Side-chain requirements of a minibinder against lambda protein D

A phenylalanine in the long N-terminal loop of bacteriophage lambda head decoration protein D is the most distinctive residue of the site examined here. A tyrosine, a proline and an arginine precede it along the loop, and the site continues onto neighbouring strands. The binder is a three-helix protein of 78 residues. All structures and effects on binding described here come from computational prediction, and none from laboratory measurement.

Target sequence: MTLETYTPDTRFATSEPAYTTEITIASGEDLAALTPLGQLTATGEFVEWAPGAADGSEVATRMTVAAVDATGGAVVTQAYKSGCFNTDLVVWGAATALQKSLAFAGTPISVQTAG

Starting binder sequence: QVHEIRGIIMMIREALRRNKGNKVAQQEYKKELKGAEKLLRQAEAMEKNGASPEEIAQMEANIADMQLLVRNLVRAFQ

The predicted pose of the binder on its target:
Amino acid sequence: MTLETYTPDTRFATSEPAYTTEITIASGEDLAALTPLGQLTATGEFVEWAPGAADGSEVATRMTVAAVDATGGAVVTQAYKSGCFNTDLVVWGAATALQKSLAFAGTPISVQTAG
Amino acid sequence: QVHEIRGIIMMIREALRRNKGNKVAQQEYKKELKGAEKLLRQAEAMEKNGASPEEIAQMEANIADMQLLVRNLVRAFQ
């Protein structure tokens, strides 16, 4: 007998603790869960990580916990500041393999395949 | 297996109580509670009707995955 099964979300690749902090997502962003975030040096607000930028958003330091709709104005939300995440579930956008490998370098966040 | 899943559900319900003011935590835990309740119904059906070795092994894997998920979420919102 094959039961209709529920399979849990595998966002965490390991048991390494993932802590969150409160951040402000800049007005205009519309982000899915597990989207890497960079902090704008001019405002301190977070936007989608933008490799190749020069405004601070090029450095990934946080990641969304849940989807965030800031199209109507800046949103205060919780974001991961640490942990080891399943790279297959991270919303990388158009990032190259090299950009992904460097994204969280030097931060308490890391990515790898689960299991 | 049923007992383990009930323990996970109790952990999620306690986490919901402890995080009433955290909207993101509430959203995450409510989603996981629904998933845990589905897993419980599956485990109860297996206990009542019997299950193949493959079904039992898959349920063990799902329980382990859910324990990891819930424990990390509890830490995430401390």
């Amino acid at each position: 007998m094959t039961l209709e099964t529920y399979t849990p979300d595998t966002r965490f690749a390991t048991s390494e603790p993932a802590y969150t902090t409160e951040i402000t997502i800049a007005s205009g962003e519309d982000l899915a869960a597990l989207t890497p975030l960079g902090q704008l040096t001019a405002t301190g607000e977070f936007v989608e990580w933008a490799p190749g930028a020069a405004d601070g958003s090029e450095v990934a330091t946080r990641m969304t916990v849940a989807a965030v709709d800031a199209t109507g104005g800046a949103v205060v939300t919780q974001a991961y500041k640490s942990g080891c995440f399943n790279t297959d579930l991270v919303v990388w956008g158009a990032a190259t393999a090299l950009q992904k490998s460097l994204a969280f370098a030097g931060t308490p966040i890391s990515v790898q395949t689960a299991g | 297996q049923v007992h383990e899943i009930r323990g996970i559900i109790m952990m999620i319900r306690e986490a919901l109580r402890r995080n009433k003011g955290n909207k993101v935590a509430q959203q995450e835990y409510k989603k996981e509670l629904k998933g845990a309740e589905k897993l419980l119904r599956q485990a109860e059906a297996m206990e009542k009707n019997g299950a193949s070795p493959e079904e039992i092994a898959q349920m063990e894997a799902n329980i382990a995955d859910m324990q990891l998920l819930v424990r990390n979420l509890v830490r995430a919102f401390q």

In the starting model, the binder's third helix follows the loop past target Pro8 and Phe12 to the strand at target Thr20. Its second helix meets target Tyr6, Arg11 and Val65. Every replacement is made in the binder, and each variant is built from and compared with the current lead, initially the starting design.

1. Under Asn62→Val and Leu73→Tyr, the interface is predicted to become far weaker. In the lead, binder Asn62 hydrogen-bonds to the backbone of target Tyr6 and rests on Pro8, while binder Leu73 lies against target Phe12. The variant cannot be placed reliably. Valine has no side-chain hydrogen-bonding group and tyrosine may crowd the phenylalanine, but neither effect is isolated.

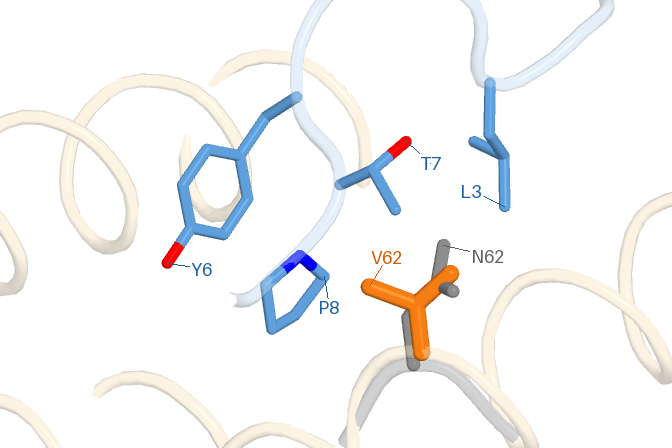
Asn62→Val is shown beside target Tyr6, Thr7 and Pro8, with the old side chain gray, the new one orange and target residues blue. Only one of the repeated predictions is pictured each time, with dashes for its possible hydrogen bonds; the text follows the consensus of the predictions, so the two can differ.

2. The pair Asn62→Ser and Leu68→Ile is predicted to be detrimental to binding. The shorter serine loses the bond to target Tyr6 and only grazes Pro8, and isoleucine gives up leucine's contacts with target Thr14 and Ser15. Binder Glu32 also loses its salt bridge to target Arg11, and binder Asn72 its bond to the backbone of target Thr14. Both new side chains appear to reach the loop less well.

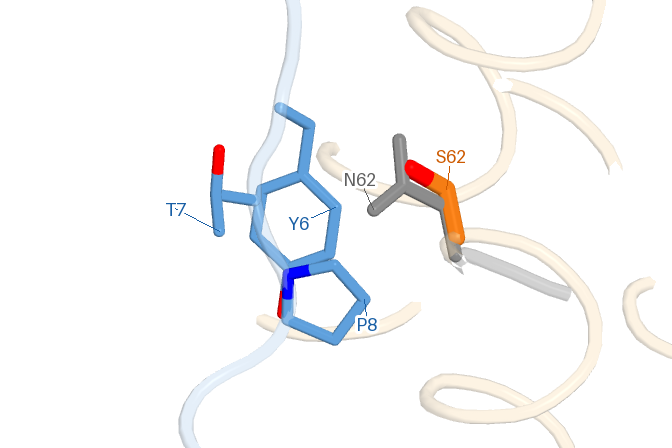
Asn62→Ser is shown with target Tyr6, Thr7 and Pro8.

3. For Arg13→Glu, Tyr29→Leu and Arg75→His, the computed binding outlook is about neutral, and the lead is retained. Binder positions 13 and 29 make no sustained target contact before or after. Binder Arg75 lies on target Pro17, whereas histidine merely brushes target Ala18 and Tyr19, which suggests that the proline contact contributes little.

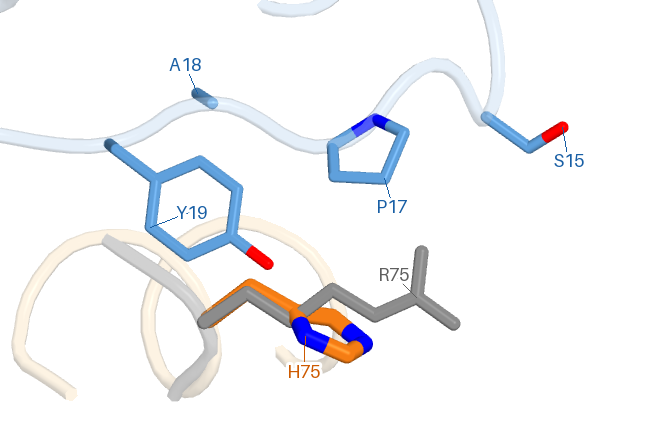
Arg75→His is shown with target Ser15, Pro17, Ala18 and Tyr19.

4. The variant with Glu55→Met and Asn62→Gln looks, in the model, like a step backward. Methionine gains a contact with target Leu3, and glutamine preserves both the bond to target Tyr6 and the packing against Pro8. These local contacts do not explain the decline, although the loss of the salt bridge between binder Glu32 and target Arg11 accompanies it.

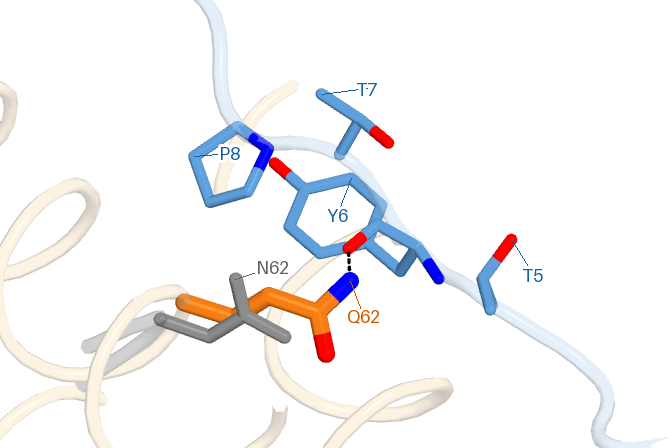
Asn62→Gln is shown with target Thr5, Tyr6, Thr7 and Pro8.

5. Under Glu28→Leu and Arg75→Ser, the interface is expected to become much weaker. No dependable arrangement of the complex emerges. Binder Glu28 forms a salt bridge with target Arg11 and touches target Val65, and leucine cannot reproduce the charge pairing. Since variant 3 tolerates losing the contact of binder Arg75 with target Pro17, the missing carboxylate is the likelier cause, though serine is not tested alone.

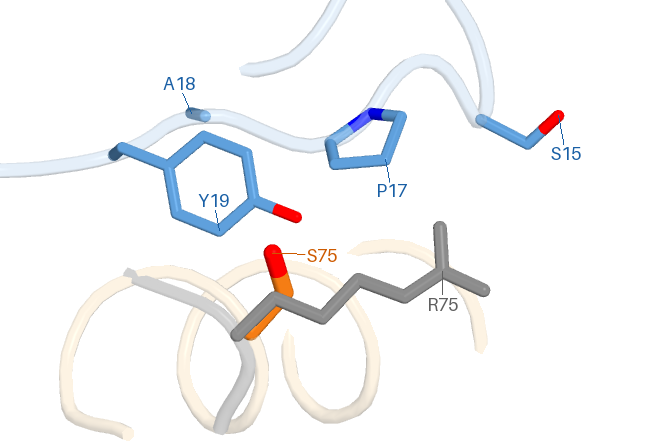
Arg75→Ser is shown with target Ser15, Pro17, Ala18 and Tyr19.

6. Combining Asn62→Gln with Asn72→Ala is predicted to impair binding. Glutamine still bonds to target Tyr6, but now leans on that residue instead of Pro8. Alanine stays against target Phe12 but cannot make asparagine's bond to the Thr14 backbone. The salt bridge from binder Glu32 disappears, and binder Met66 and Leu68 release target Pro8 and Thr14 respectively, suggesting a looser fit along the loop.

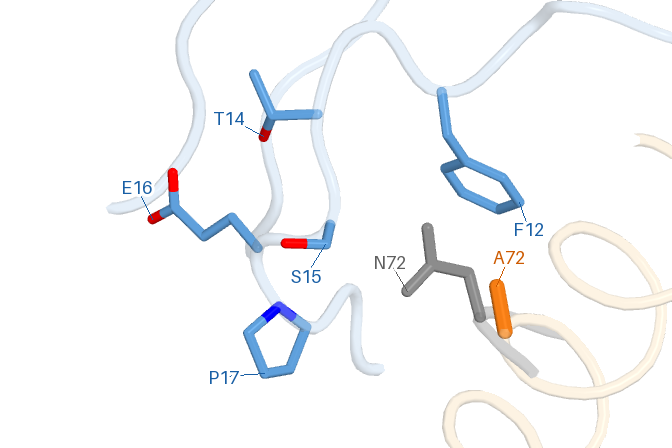
Asn72→Ala is shown with target Phe12, Thr14, Ser15 and Pro17.

7. For Leu73→Asp and Arg75→His, the predicted binding outlook is positive, and this variant becomes the current lead. Aspartate only skims target Phe12 and Tyr80, where leucine sat against the phenylalanine, and histidine keeps the contact with target Pro17. Binder Asp65 gains a contact with target Thr10. Binder Glu32 loses its bonds to target Tyr6 and Arg11, but also leaves the vicinity of the like-charged target Asp9. Relief of that repulsion may help, although the contacts offer no clear reason why an acid suits position 73, and neither replacement can be credited alone.

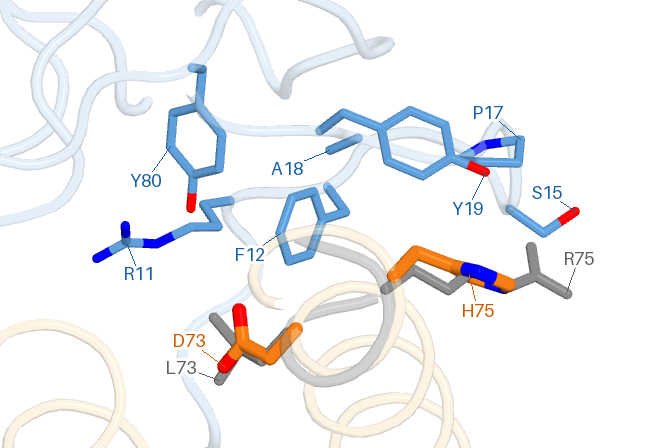
Leu73→Asp and Arg75→His are shown with target Arg11, Phe12, Pro17 and Tyr80.

8. The variant carrying Val24→Ala, Met66→Gln and Asn72→Ala is computed to be a large step backward, with no trustworthy binding geometry. In the lead, binder Val24 meets target Val65 and Gln78, binder Met66 covers target Tyr6 and Pro8, and binder Asn72 touches target Phe12 and bonds to Thr14. Trimming one nonpolar side chain, making another polar and removing a hydrogen bond plausibly weakens separate parts of the interface at once.

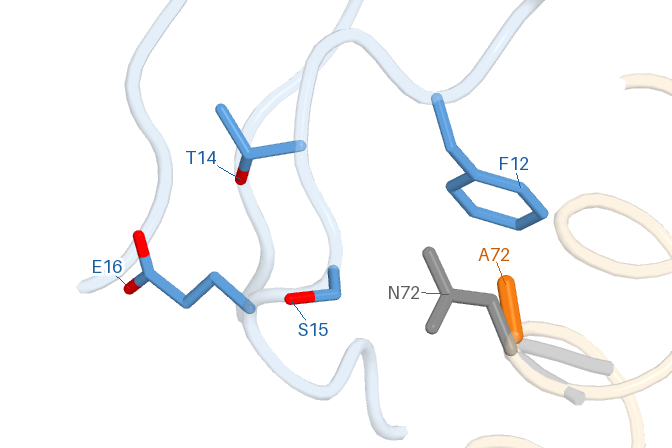
Asn72→Ala is shown on the earlier design's pose, with target Phe12, Thr14, Ser15 and Glu16.

9. Under Arg41→Lys, Leu68→Phe and Leu69→Trp, the modelled interface becomes far weaker, and the binder's placement is uncertain. Binder Arg41 has no lasting target contact, but both leucines touch target Phe12, with Leu68 also reaching target Thr14 and Ser15, and Leu69 reaching target Asp9. Large aromatic rings may not fit where the helix lies so close to the loop.

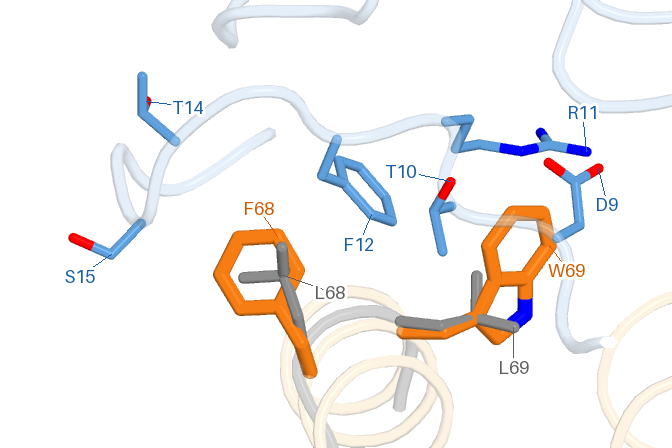
Leu68→Phe and Leu69→Trp are shown with target Asp9, Phe12, Thr14 and Ser15.

10. Together, Asn62→Gln, Asp65→Ala and Leu69→Asn are predicted to be severely detrimental to binding. In the current lead, binder Asn62 rests on target Pro8, binder Asp65 on target Pro8 and Thr10, and binder Leu69 on target Asp9 and Phe12. The variant has no credible docked position, so the explanation is inferred: alanine shortens the reach to the loop, and asparagine removes nonpolar surface beside the phenylalanine.

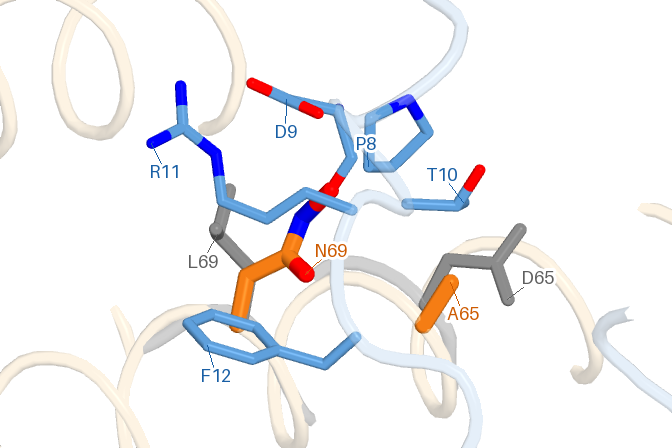
Asp65→Ala and Leu69→Asn are shown with the target stretch from Pro8 to Phe12.

11. For Gln42→Met, Ala76→Val and Phe77→Tyr, the computed binding outlook is strongly negative, and the complex is poorly defined. Binder Gln42 now only brushes target Glu4, Thr5 and Tyr6. Binder Ala76, however, bonds through its backbone to target Ala18 and Thr20, and binder Phe77 lies on target Thr20 and Val65. A branched valine could obstruct this close approach, and tyrosine's hydroxyl could lack a partner.

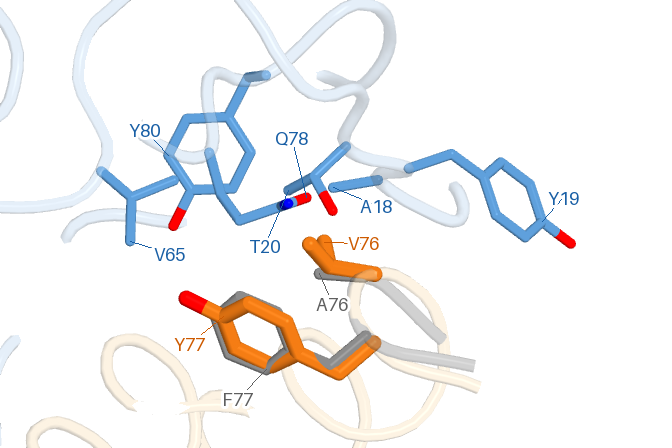
Ala76→Val and Phe77→Tyr are shown on the earlier design's pose, with target Ala18, Thr20, Val65 and Gln78.

12. The variant with Glu32→Asp and Arg71→Ser looks, by prediction, like a setback. Neither binder position holds a persistent target contact in the lead or the variant, so the contacts do not account for the result. Both new residues favor helices less than those they replace, but any effect of this remains conjecture.

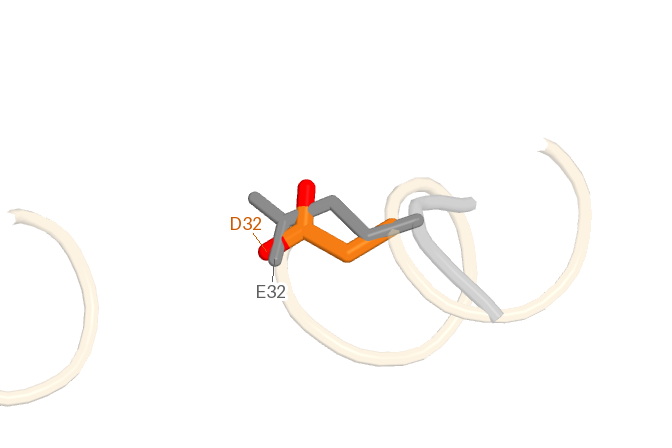
Glu32→Asp is shown, with no target residue near enough to draw.

13. Under Ala15→Gly, Tyr29→Leu and Glu32→Asp, the interface is predicted to become far stronger, and all three pass into the current lead. None of these binder positions steadily touches the target before or after. Elsewhere, binder Asn72 moves its hydrogen bond from the backbone of target Thr14 to that of Ala18, and binder Phe77 gains target Gln78. Binder His75 leaves target Pro17, and binder Ala76 loses its bond to target Ala18. An adjustment within the helical bundle may reseat the end of the third helix. Tyr29→Leu and Glu32→Asp appear earlier in a neutral and a poorer variant, but with different partners, so the gain cannot be assigned to glycine alone.

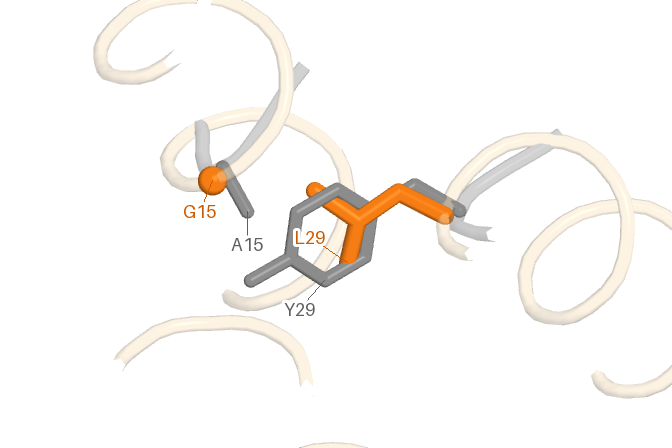
Ala15→Gly and Tyr29→Leu are shown, with no target residue near enough to draw.

14. The pair Leu39→Ala and Gln42→Phe is expected to be highly detrimental to binding, and the model finds no convincing placement. Binder Leu39 presses against target Tyr6, whereas binder Gln42 only grazes target Glu4 and Tyr6. Alanine probably withdraws support from the tyrosine, and the nearby phenylalanine either fails to compensate or adds crowding of its own.

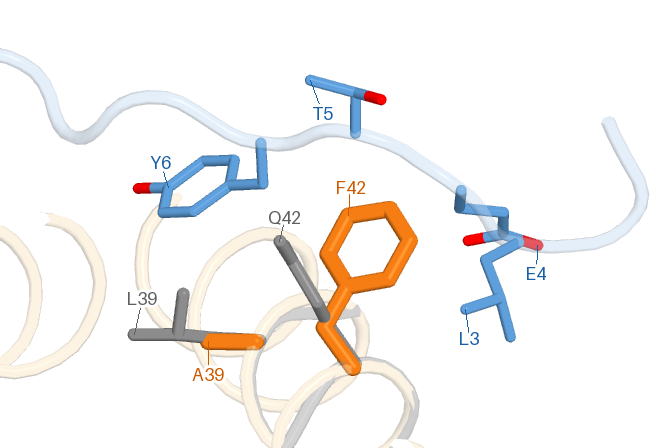
Leu39→Ala and Gln42→Phe are shown on the earlier design's pose, with target Leu3, Glu4, Thr5 and Tyr6.

15. For Asn62→Ile and Asn72→Lys, the predicted binding outlook is sharply negative, without a settled binding mode. In the lead, binder Asn62 lies on target Pro8, and binder Asn72 touches target Phe12 while bonding to the Ala18 backbone. Branched isoleucine may fit poorly against the proline, and a long, charged lysine is unlikely to reproduce the geometry of a short amide.

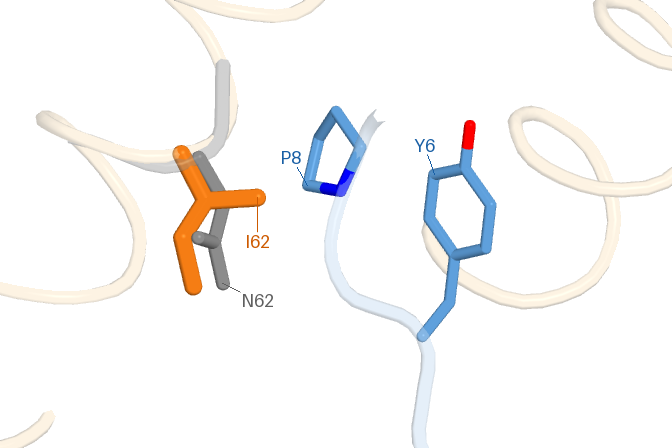
Asn62→Ile is shown on the earlier design's pose, with target Tyr6 and Pro8.

16. The variant with Arg41→Leu, Ala45→Ile and Asn72→Lys looks like a major step backward in the model, again lacking a reliable orientation. Binder positions 41 and 45 make no regular target contact in the lead. Suspicion therefore falls on the lysine shared with variant 15, which removes the amide bonded to target Ala18, although indirect effects of the other replacements remain possible.

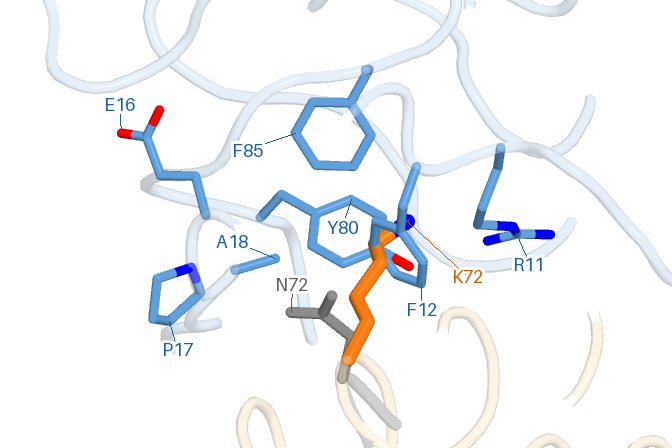
Asn72→Lys is shown on the earlier design's pose, with target Phe12, Pro17, Ala18 and Tyr80.

17. Under Leu39→His, Leu68→Met and Leu69→Thr, the interface is computed to become much weaker, and no new contacts can be assigned with confidence. Binder Leu39 supports target Tyr6, while binder Leu68 and Leu69 both meet target Phe12. Histidine and threonine introduce polarity beside these rings, which plausibly degrades the packing. Methionine is the mildest change, but its effect cannot be separated.

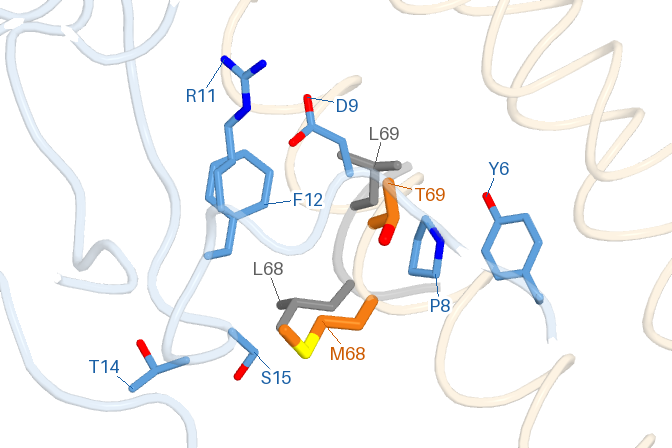
Leu68→Met and Leu69→Thr are shown with target Asp9, Phe12, Thr14 and Ser15.

The best design overall is variant 13, which carries Ala15→Gly, Tyr29→Leu, Glu32→Asp, Leu73→Asp and Arg75→His. It is predicted to bind far better than the starting design, and its interface is modelled with confidence.

Final binder sequence: QVHEIRGIIMMIREGLRRNKGNKVAQQELKKDLKGAEKLLRQAEAMEKNGASPEEIAQMEANIADMQLLVRNDVHAFQ

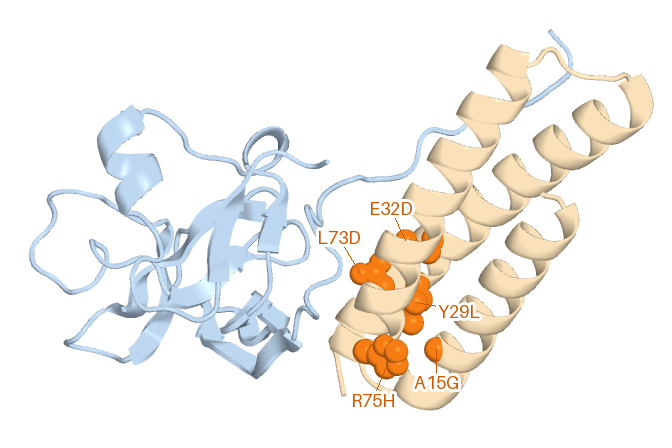
The final complex is shown with the target pale blue, the binder pale orange and the side chains that differ from the start as orange spheres.

The predictions favor a binder that lines the target's loop with medium-sized nonpolar side chains: Leu39 and Met66 at target Tyr6, and Leu68 and Leu69 at target Phe12. Short polar residues complete this surface, with binder Asn62 and Asp65 against target Pro8 and binder Asn72 bonding to the target backbone. Binder Glu28 supplies an acid for target Arg11, binder Val24 and Phe77 cover target Val65 and Gln78, and a small binder Ala76 brings its backbone to target Thr20.

Because the replacements come in groups, these preferences are inferences. Every variant altering binder Asn62, Leu68, Leu69 or Asn72 fares worse, and the predictions also disfavor combinations that shrink the nonpolar contacts, make them polar or bulkier, or remove the charge of binder Glu28. The predicted gains instead come from changes at the margin of the interface or away from it, which leave these central side chains intact.